# Minibinder design against indole-3-glycerol-phosphate synthase

Target, indole-3-glycerol-phosphate synthase from Gammaproteobacteria: MIILIQSLTKFFQTLLESSNVYKIIGEIKKASPSAGIIKEDFDLLGLAKNYISSGISNLSVLTEEDYFLGQYEYIAQIKESLDIKILQKDFIIDEWQIYHAKSIGADCILLISEALTKAEIDLFIKIAKEQGLDVLLEFHNEDEITKIADVELDVIGINNRNLHTLKTDINHCLHIRDKYSDQLSRFNIVAESGFSKKSELEMYKTNGIDLFLIGESLLKGKL

Starting binder: MRRPRTEEDELRDEIAILFVQFLLSDDEPSEEELEIFSQYTLDQIVDIYWDVLARPFGGRFRRRR

The two are predicted to dock like this:
């Protein structure tokens, strides 16, 4: 059915249709530069199944190989076994990476505004749409809003880490949303980074944001 | 034959690592990391990351602007 195929792409449609109080993209990460290997017996499918059992249908999978020890095949492995939507969390800085993301089974790609020019953002969004991929366009600093305000997307990400100061402030996303409401009110906003306790999710929900990208430890109540 | 790596090459590698760290994780910067990262604009850091990323592929990932 052509109408069904031309509906919203399935990553954000699934996220927005979630019945959960907090609509969550659950992160899967093997390692990070500062923490090293986070889980020595990394069980990719087990982690994905834990998210599913918690009512989460959207994943963010680190595929950056050099510093996060991610692998592109993680996405294919999950998609082969499980019916879940996957955001490839990596640096997309060239158009070939978008075609590659599609080929390994991603449903959504990450674009980081600070790493791209306006022309690249517009081009990569166009290519992603042609490939049937959703785009999470993320920015950190308010300077990026001139590149963001007119993009052909319904969902954006605002990261709580300020890249000028490298400080993470749990209130940053809300401050930006409020200060730039003329430019940002048309978007659904995914809040990212800085969440350490459930009361912070409650604060965001009370302030009209219920979309989040967060890691496994917060979902288990571990702080 | 590749030219010998310099102290500048090593610093550029370190900056690329910091970029990855702070864009893809919630890691807290050390005082030393903060000092290094803050000496560069984000545009300079992005250009350095592109150069480091392209190095294994002979520049095939070179950013077009």
């Amino acid at each position: 059915m052509i109408i069904l195929i031309q509906s919203l792409t399935k990553f954000f449609q699934t996220l927005l249709e979630s019945s959960n109080v907090y609509k969550i993209i659950g992160e899967i990460k093997k390692a990070s530069p500062s923490a090293g290997i986070i889980k020595e017996d990394f069980d990719l499918l087990g982690l994905a199944k834990n998210y599913i059992s918690s009512g989460i249908s959207n994943l963010s999978v680190l595929t950056e190989e050099d510093y996060f020890l991610g692998q592109y095949e993680y996405i294919a492995q999950i998609k082969e076994s499980l019916d879940i939507k996957i955001l490839q969390k990596d640096f997309i800085i060239d158009e070939w990476q978008i075609y590659h993301a599609k080929s390994i089974g991603a449903d959504c790609i990450l674009l980081i505004s600070e790493a791209l020019t306006k022309a690249e953002i517009d081009l990569f969004i166009k290519i992603a749409k042609e490939q049937g991929l959703d785009v999470l366009l993320e920015f950190h600093n308010e300077d990026e809003i001139t590149k963001i305000a007119d993009v052909e997307l319904d969902v954006i990400g605002i990261n709580n880490r300020n890249l000028h100061t490298l400080k993470t402030d749990i209130n940053h996303c809300l401050h930006i949303r409020d200060k730039y409401s003329d430019q940002l009110s048309r978007f659904n906003i995914v809040a990212e980074s800085g969440f350490s306790k459930k009361s912070e999710l409650e604060m965001y929900k009370t302030n009209g944001i219920d979309l989040f990208l967060i890691g496994e430890s917060l979902l288990k109540g571990k702080l | 034959m590749r030219r010998p790596r310099t102290e500048e090459d090593e610093l550029r590698d370190e900056i690329a690592i910091l970029f990855v760290q702070f864009l893809l994780s919630d890691d807290e910067p050390s005082e030393e990391e903060l000092e290094i990262f803050s000496q560069y604009t984000l545009d300079q850091i992005v250009d350095i990351y592109w150069d480091v990323l392209a190095r294994p592929f002979g520049g095939r990932f070179r950013r077009r602007r």

Nothing was measured experimentally; all structures and effects on binding are a model's predictions.

## The loop after helix 1 and its flanking helices

The first mutant, D26G, had a large positive predicted effect. The binder's loop aspartate had hydrogen-bonded to target R161 and S193, whereas glycine only grazed R161. The binder shifted, its S25 backbone switching from target R161 to K29 and its Y49 bonding to target E64. Removing the side chain may have let the loop settle into a better overall fit. This mutant became the parent sequence.

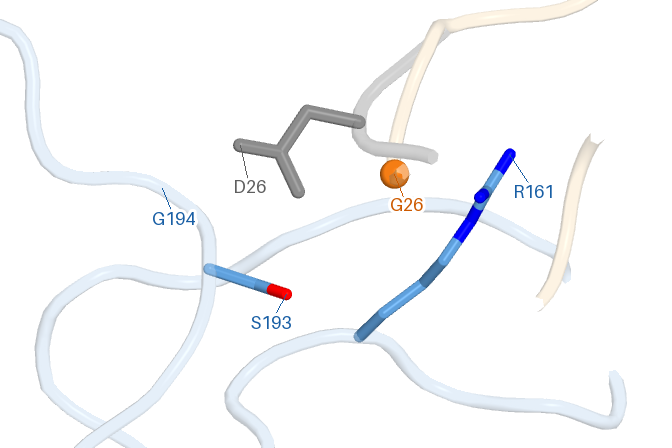
D26G near target R161, S193 and G194, with the old side chain gray, the new residue orange and target residues blue. Dashes in these pictures mark polar contacts in a single prediction; the text goes by what most predictions agree on, which may be fewer bonds.

Predicted binding was weaker for F22L+P29L+V46I+W50R, and the parent sequence stayed. Both leucines preserved their predecessors' contacts. On binder helix 3, I46 lost target I93, while R50 formed a salt bridge with target E120. The pose moved and binder Y49 lost its bond to target E64, so the rearrangement may have cost more than the charge pair supplied.

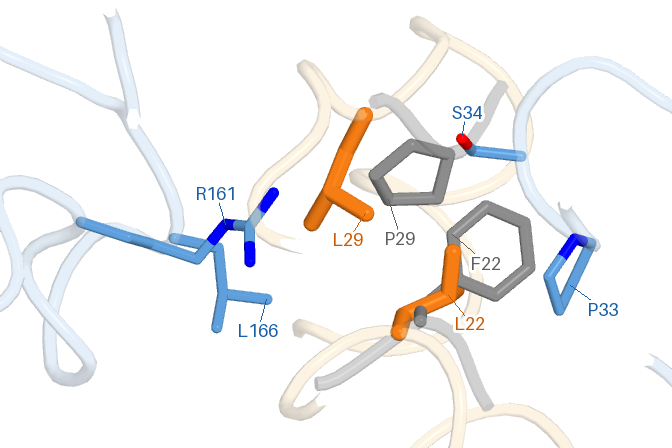
F22L and P29L with target P33, S34, R161 and L166.

R12K+F19H+L42F+P56A strengthened predicted binding. On binder helix 1, H19 still touched target L166 and added hydrogen bonds to the L163 and H164 backbone, which a phenylalanine ring cannot make. On helix 3, F42 reached beyond target E114 to F91, A115, L163 and H164, and binder A56 met target F68. Binder position 12 stayed off the interface. H19 and F42 were plausible contributors, though neither was tested alone. All four changes joined D26G in the parent sequence.

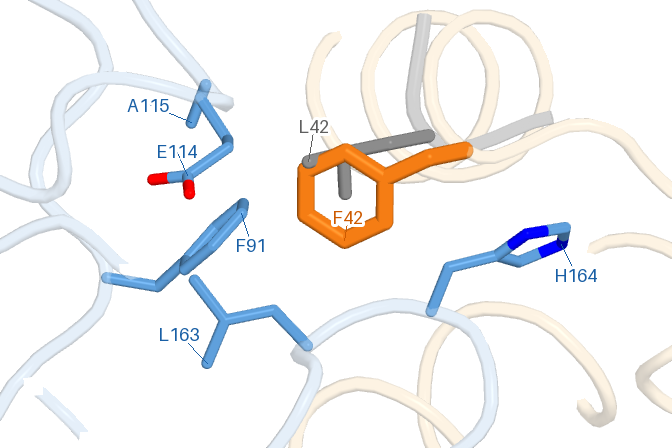
L42F among target F91, E114, A115, L163 and H164.

The predicted effect of I17K+L23R+D27N+W50R was strongly negative, and it was dropped. Binder R23 and R50 paired with target E138 and E120, respectively, while K17 made only glancing contact. Neutralizing the binder's loop residue D27 reduced its salt bridge with target K29 to a hydrogen bond, and binder H19 let go of target H164. The new charge pairs apparently could not compensate.

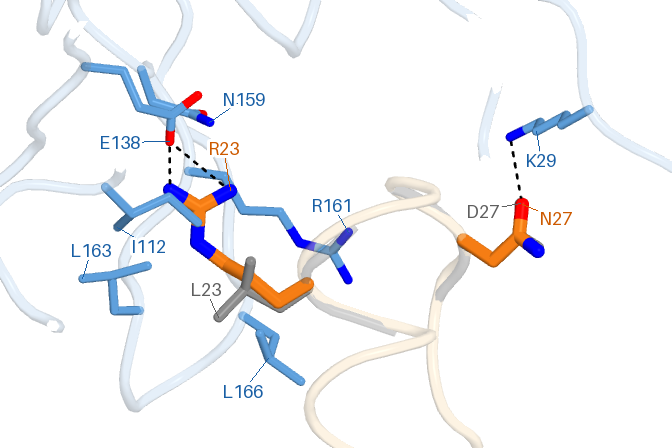
D27N and L23R with target residues including K29, E138, R161 and L163.

## The helix faces around target F91

L24R+F42R+W50E+F61N made predicted binding far weaker and was discarded. The model could not place this mutant reliably, leaving its contacts unknown. In the parent sequence, binder L24, F42 and W50 had rested on target L62, F91 and I93, respectively. Putting charges against such nonpolar surfaces was probably costly, since they would have to shed water.

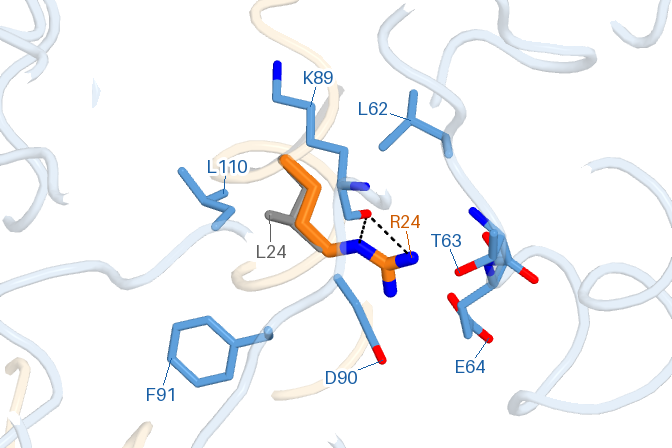
L24R with target residues including L62, E64, K89, D90 and F91.

I17Y+Y49S+F61Y+R62Y was also rejected, with a large negative predicted effect. Y17 on binder helix 1 gained a hydrogen bond to target E64. However, the small serine on helix 3 gave up most of Y49's packing against target F91 and I93, and tail positions 61 and 62 disengaged from the target's D94–Q97 stretch. Those losses likely outweighed the gain.

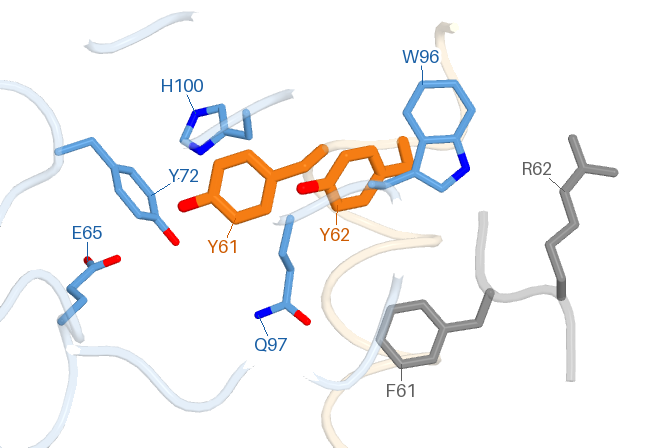
F61Y and R62Y near target Y72, W96 and Q97, with the old binder overlaid on the new pose.

For Q21M+D27N+P29Q+F42E, predicted binding fell sharply, and the parent sequence stood. No dependable pose emerged. The changes removed the binder groups that had hydrogen-bonded to target E64 and formed a salt bridge with K29. They also put a carboxylate where binder F42 had lain against target E114, possibly causing repulsion.

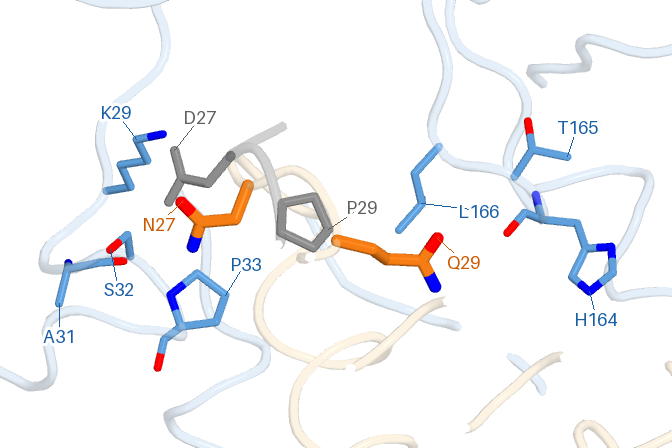
D27N and P29Q overlaid on the earlier pose, near target K29, P33 and L166.

## The binder's ends and target W96

R2K left predicted binding essentially unchanged and was not adopted. Neither residue at this N-terminal position made lasting contact with the target, and the charge was conserved.

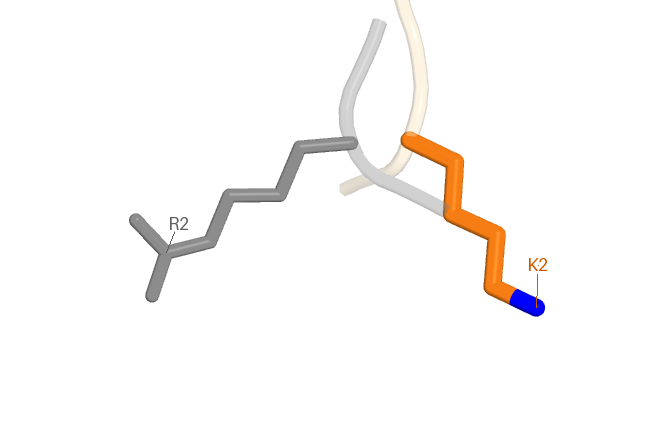
R2K, with no target residue near enough to draw.

The predicted effect of R60M was neutral, so arginine stayed. Both side chains in the binder's tail lay against target W96, suggesting that this contact did not need a charge.

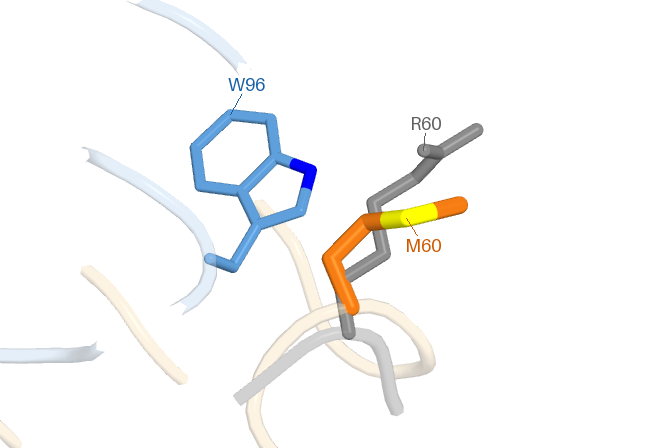
R60M beside target W96.

F22S+V46W+F57W+R62K gave much weaker predicted binding and was set aside. Serine on binder helix 1 lost F22's packing against target P33 and S34. On helix 3, W46 traded target A115 for I93, and W57 traded target Y67 for Y72 and H100. Although binder K62 paired with target E95, H19 lost its hydrogen bonds to the target backbone. The bulkier rings may have disturbed how the helices sat.

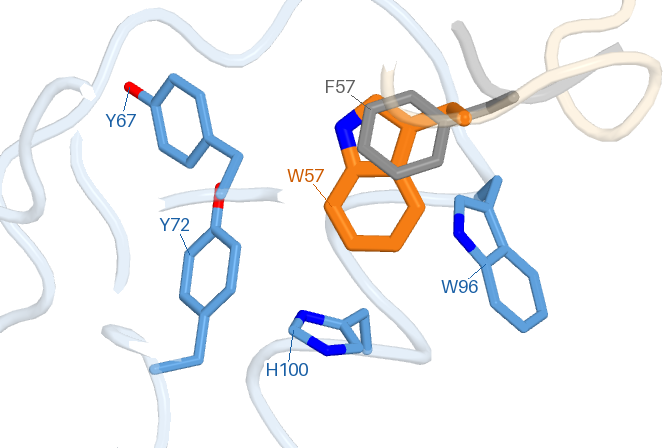
F57W with target Y67, Y72, W96 and H100.

With R60L, predicted binding held level, and the parent sequence was retained. Leucine leaned on target W96 as arginine and methionine had, consistent with an aliphatic chain being sufficient.

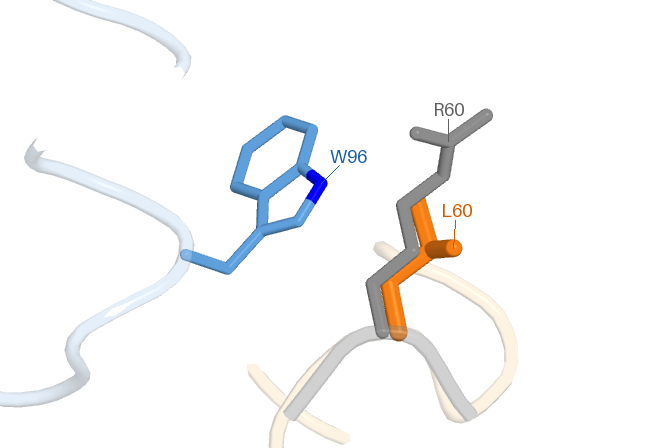
R60L beside target W96.

## Loop and helix contacts across the interface

E28N made no appreciable difference to predicted binding and was not kept. This binder loop position only skimmed the target with either residue. Binder R65 lost its links to target A115 and E120, suggesting that they were dispensable.

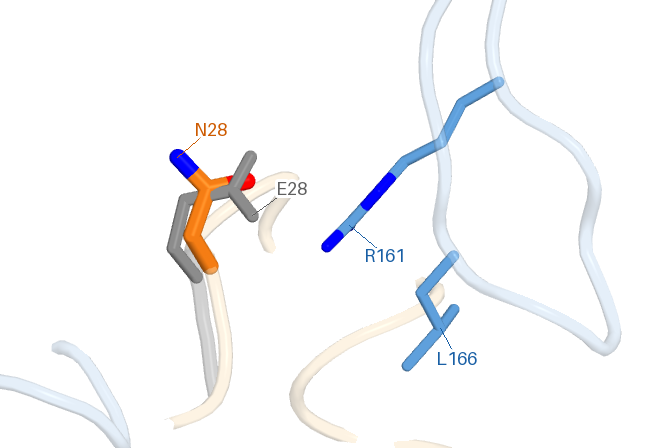
E28N near target R161 and L166.

L24H+F61K+R63L+R65Y had a strongly negative predicted effect and went no further. Histidine on binder helix 1 bonded to the backbone of target F91 but brought a polar ring against L62. In the tail, K61 lost the phenylalanine's contacts around target W96, and positions 63 and 65 lost their salt bridges to target E120. Either region could have been responsible.

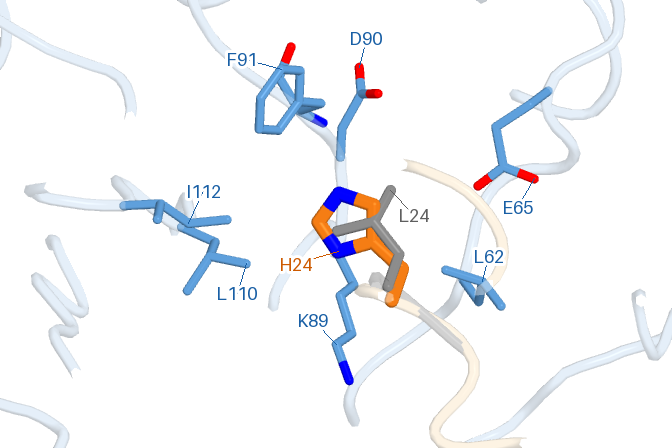
L24H among target residues including L62, K89, D90 and F91.

Predicted binding was far weaker with P29R+V46A+Y49F+F57I, which was discarded. Its placement was too uncertain to read contacts from. Binder P29 had covered target L166, binder V46 had met target F91 and A115, and binder F57 had spanned target Y67 and W96. Adding charge at the first site and shrinking the others plausibly eroded the nonpolar interface.

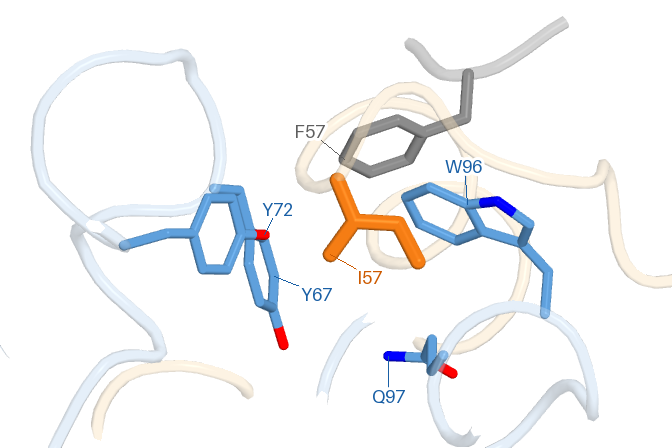
F57I overlaid on the earlier pose, with target Y67, Y72, W96 and Q97.

Q21Y+Y49F+F61Y+R65E greatly weakened predicted binding, leaving the parent sequence in place. On binder helix 1, Y21 bonded to the backbone of target S32 instead of to E64. Binder F49 kept target F91 but lost I93, and the charge reversal at binder position 65 ended its pairing with target E120. Binder H19 again lost its hydrogen bonds, so the cost may have been spread across the interface.

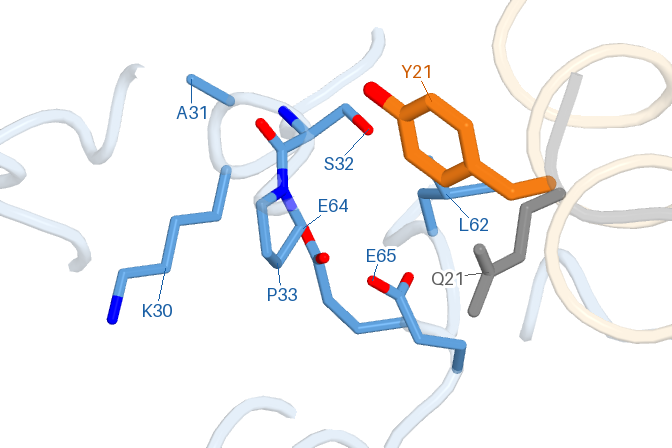
Q21Y with target residues including S32, P33, L62 and E64.

For V20I+P29S+R60H+F61Y, the predicted effect was large and negative, and no change was carried forward. Binder positions 20, 60 and 61 kept their partners, while S29 replaced packing on target L166 with a hydrogen bond to its backbone. These local contacts explained little. The loss of binder H19's bonds to target L163 and H164 was a possible cause.

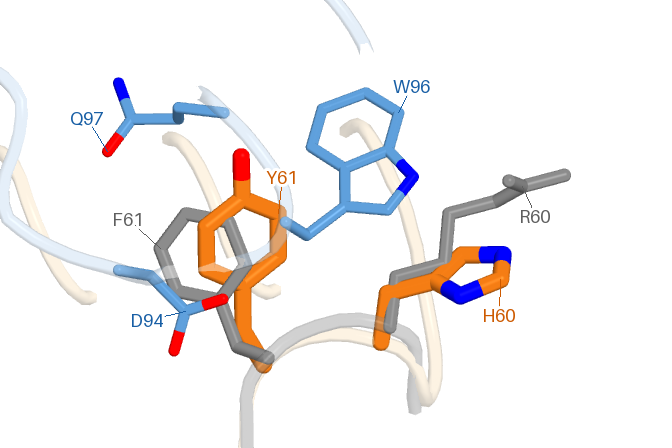
F61Y and R60H with target D94, W96 and Q97.

## Helix 3 at target I93

L53M was predicted to bind about as well as the parent sequence, which was retained. Methionine gave up the leucine's contacts with target Y67 and I93, and binder R63 parted from target E120. New packing elsewhere, including binder F61 on target I93, may have compensated.

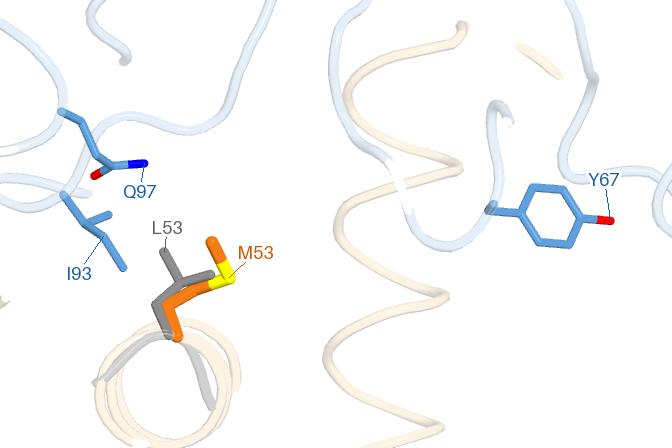
L53M near target Y67, I93 and Q97.

Y49W alone made predicted binding much weaker and was rejected. Tryptophan still touched target F91 and I93 and also reached E64. Binder D27, L53 and R63 lost packing contacts, but similar losses had been tolerated with L53M. The contacts therefore left the drop unexplained, although the larger ring may have fitted poorly.

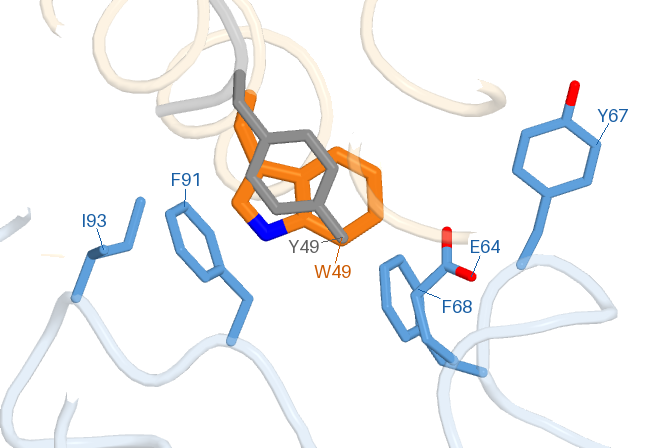
Y49W with target E64, Y67, F68, F91 and I93.

## The whole interface

The best design carried R12K+F19H+D26G+L42F+P56A, with a confidently modelled interface and far stronger predicted binding than the starting binder.

Final sequence: MRRPRTEEDELKDEIAILHVQFLLSGDEPSEEELEIFSQYTFDQIVDIYWDVLARAFGGRFRRRR

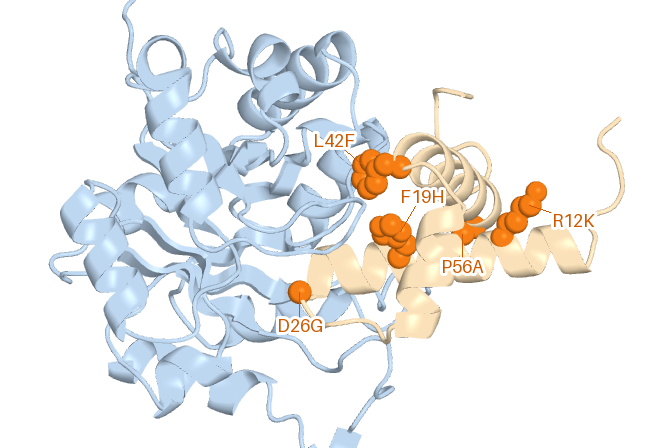
The final complex, with the target pale blue, the binder pale orange and side chains that differ from the start as orange spheres.

The predictions favored glycine at binder position 26, the only individually demonstrated gain. As part of a combined change, they also favored a hydrogen-bonding histidine at 19, facing the backbone of target L163 and H164, and phenylalanine at 42, packed between target F91 and that loop. Several of the weakest predicted binders lost H19's bonds through changes elsewhere.

The favored interface placed nonpolar or aromatic binder residues V20, L24, V46, Y49 and W50 over target L62, F91 and I93, with binder F57 and F61 at target W96 and binder P29 at target L166. Binder Q21 and D27 supplied polar partners for target E64 and K29. Most of these positions were changed only in groups, so their individual importance remained uncertain. Binder positions 2, 28, 53 and 60 tolerated the substitutions tried.

The predictions argued against tryptophan at binder position 49 and, less directly, against charges at 23, 24, 42 and 50 or replacing F61. New salt bridges did not rescue predicted binding when established packing and hydrogen bonds were lost.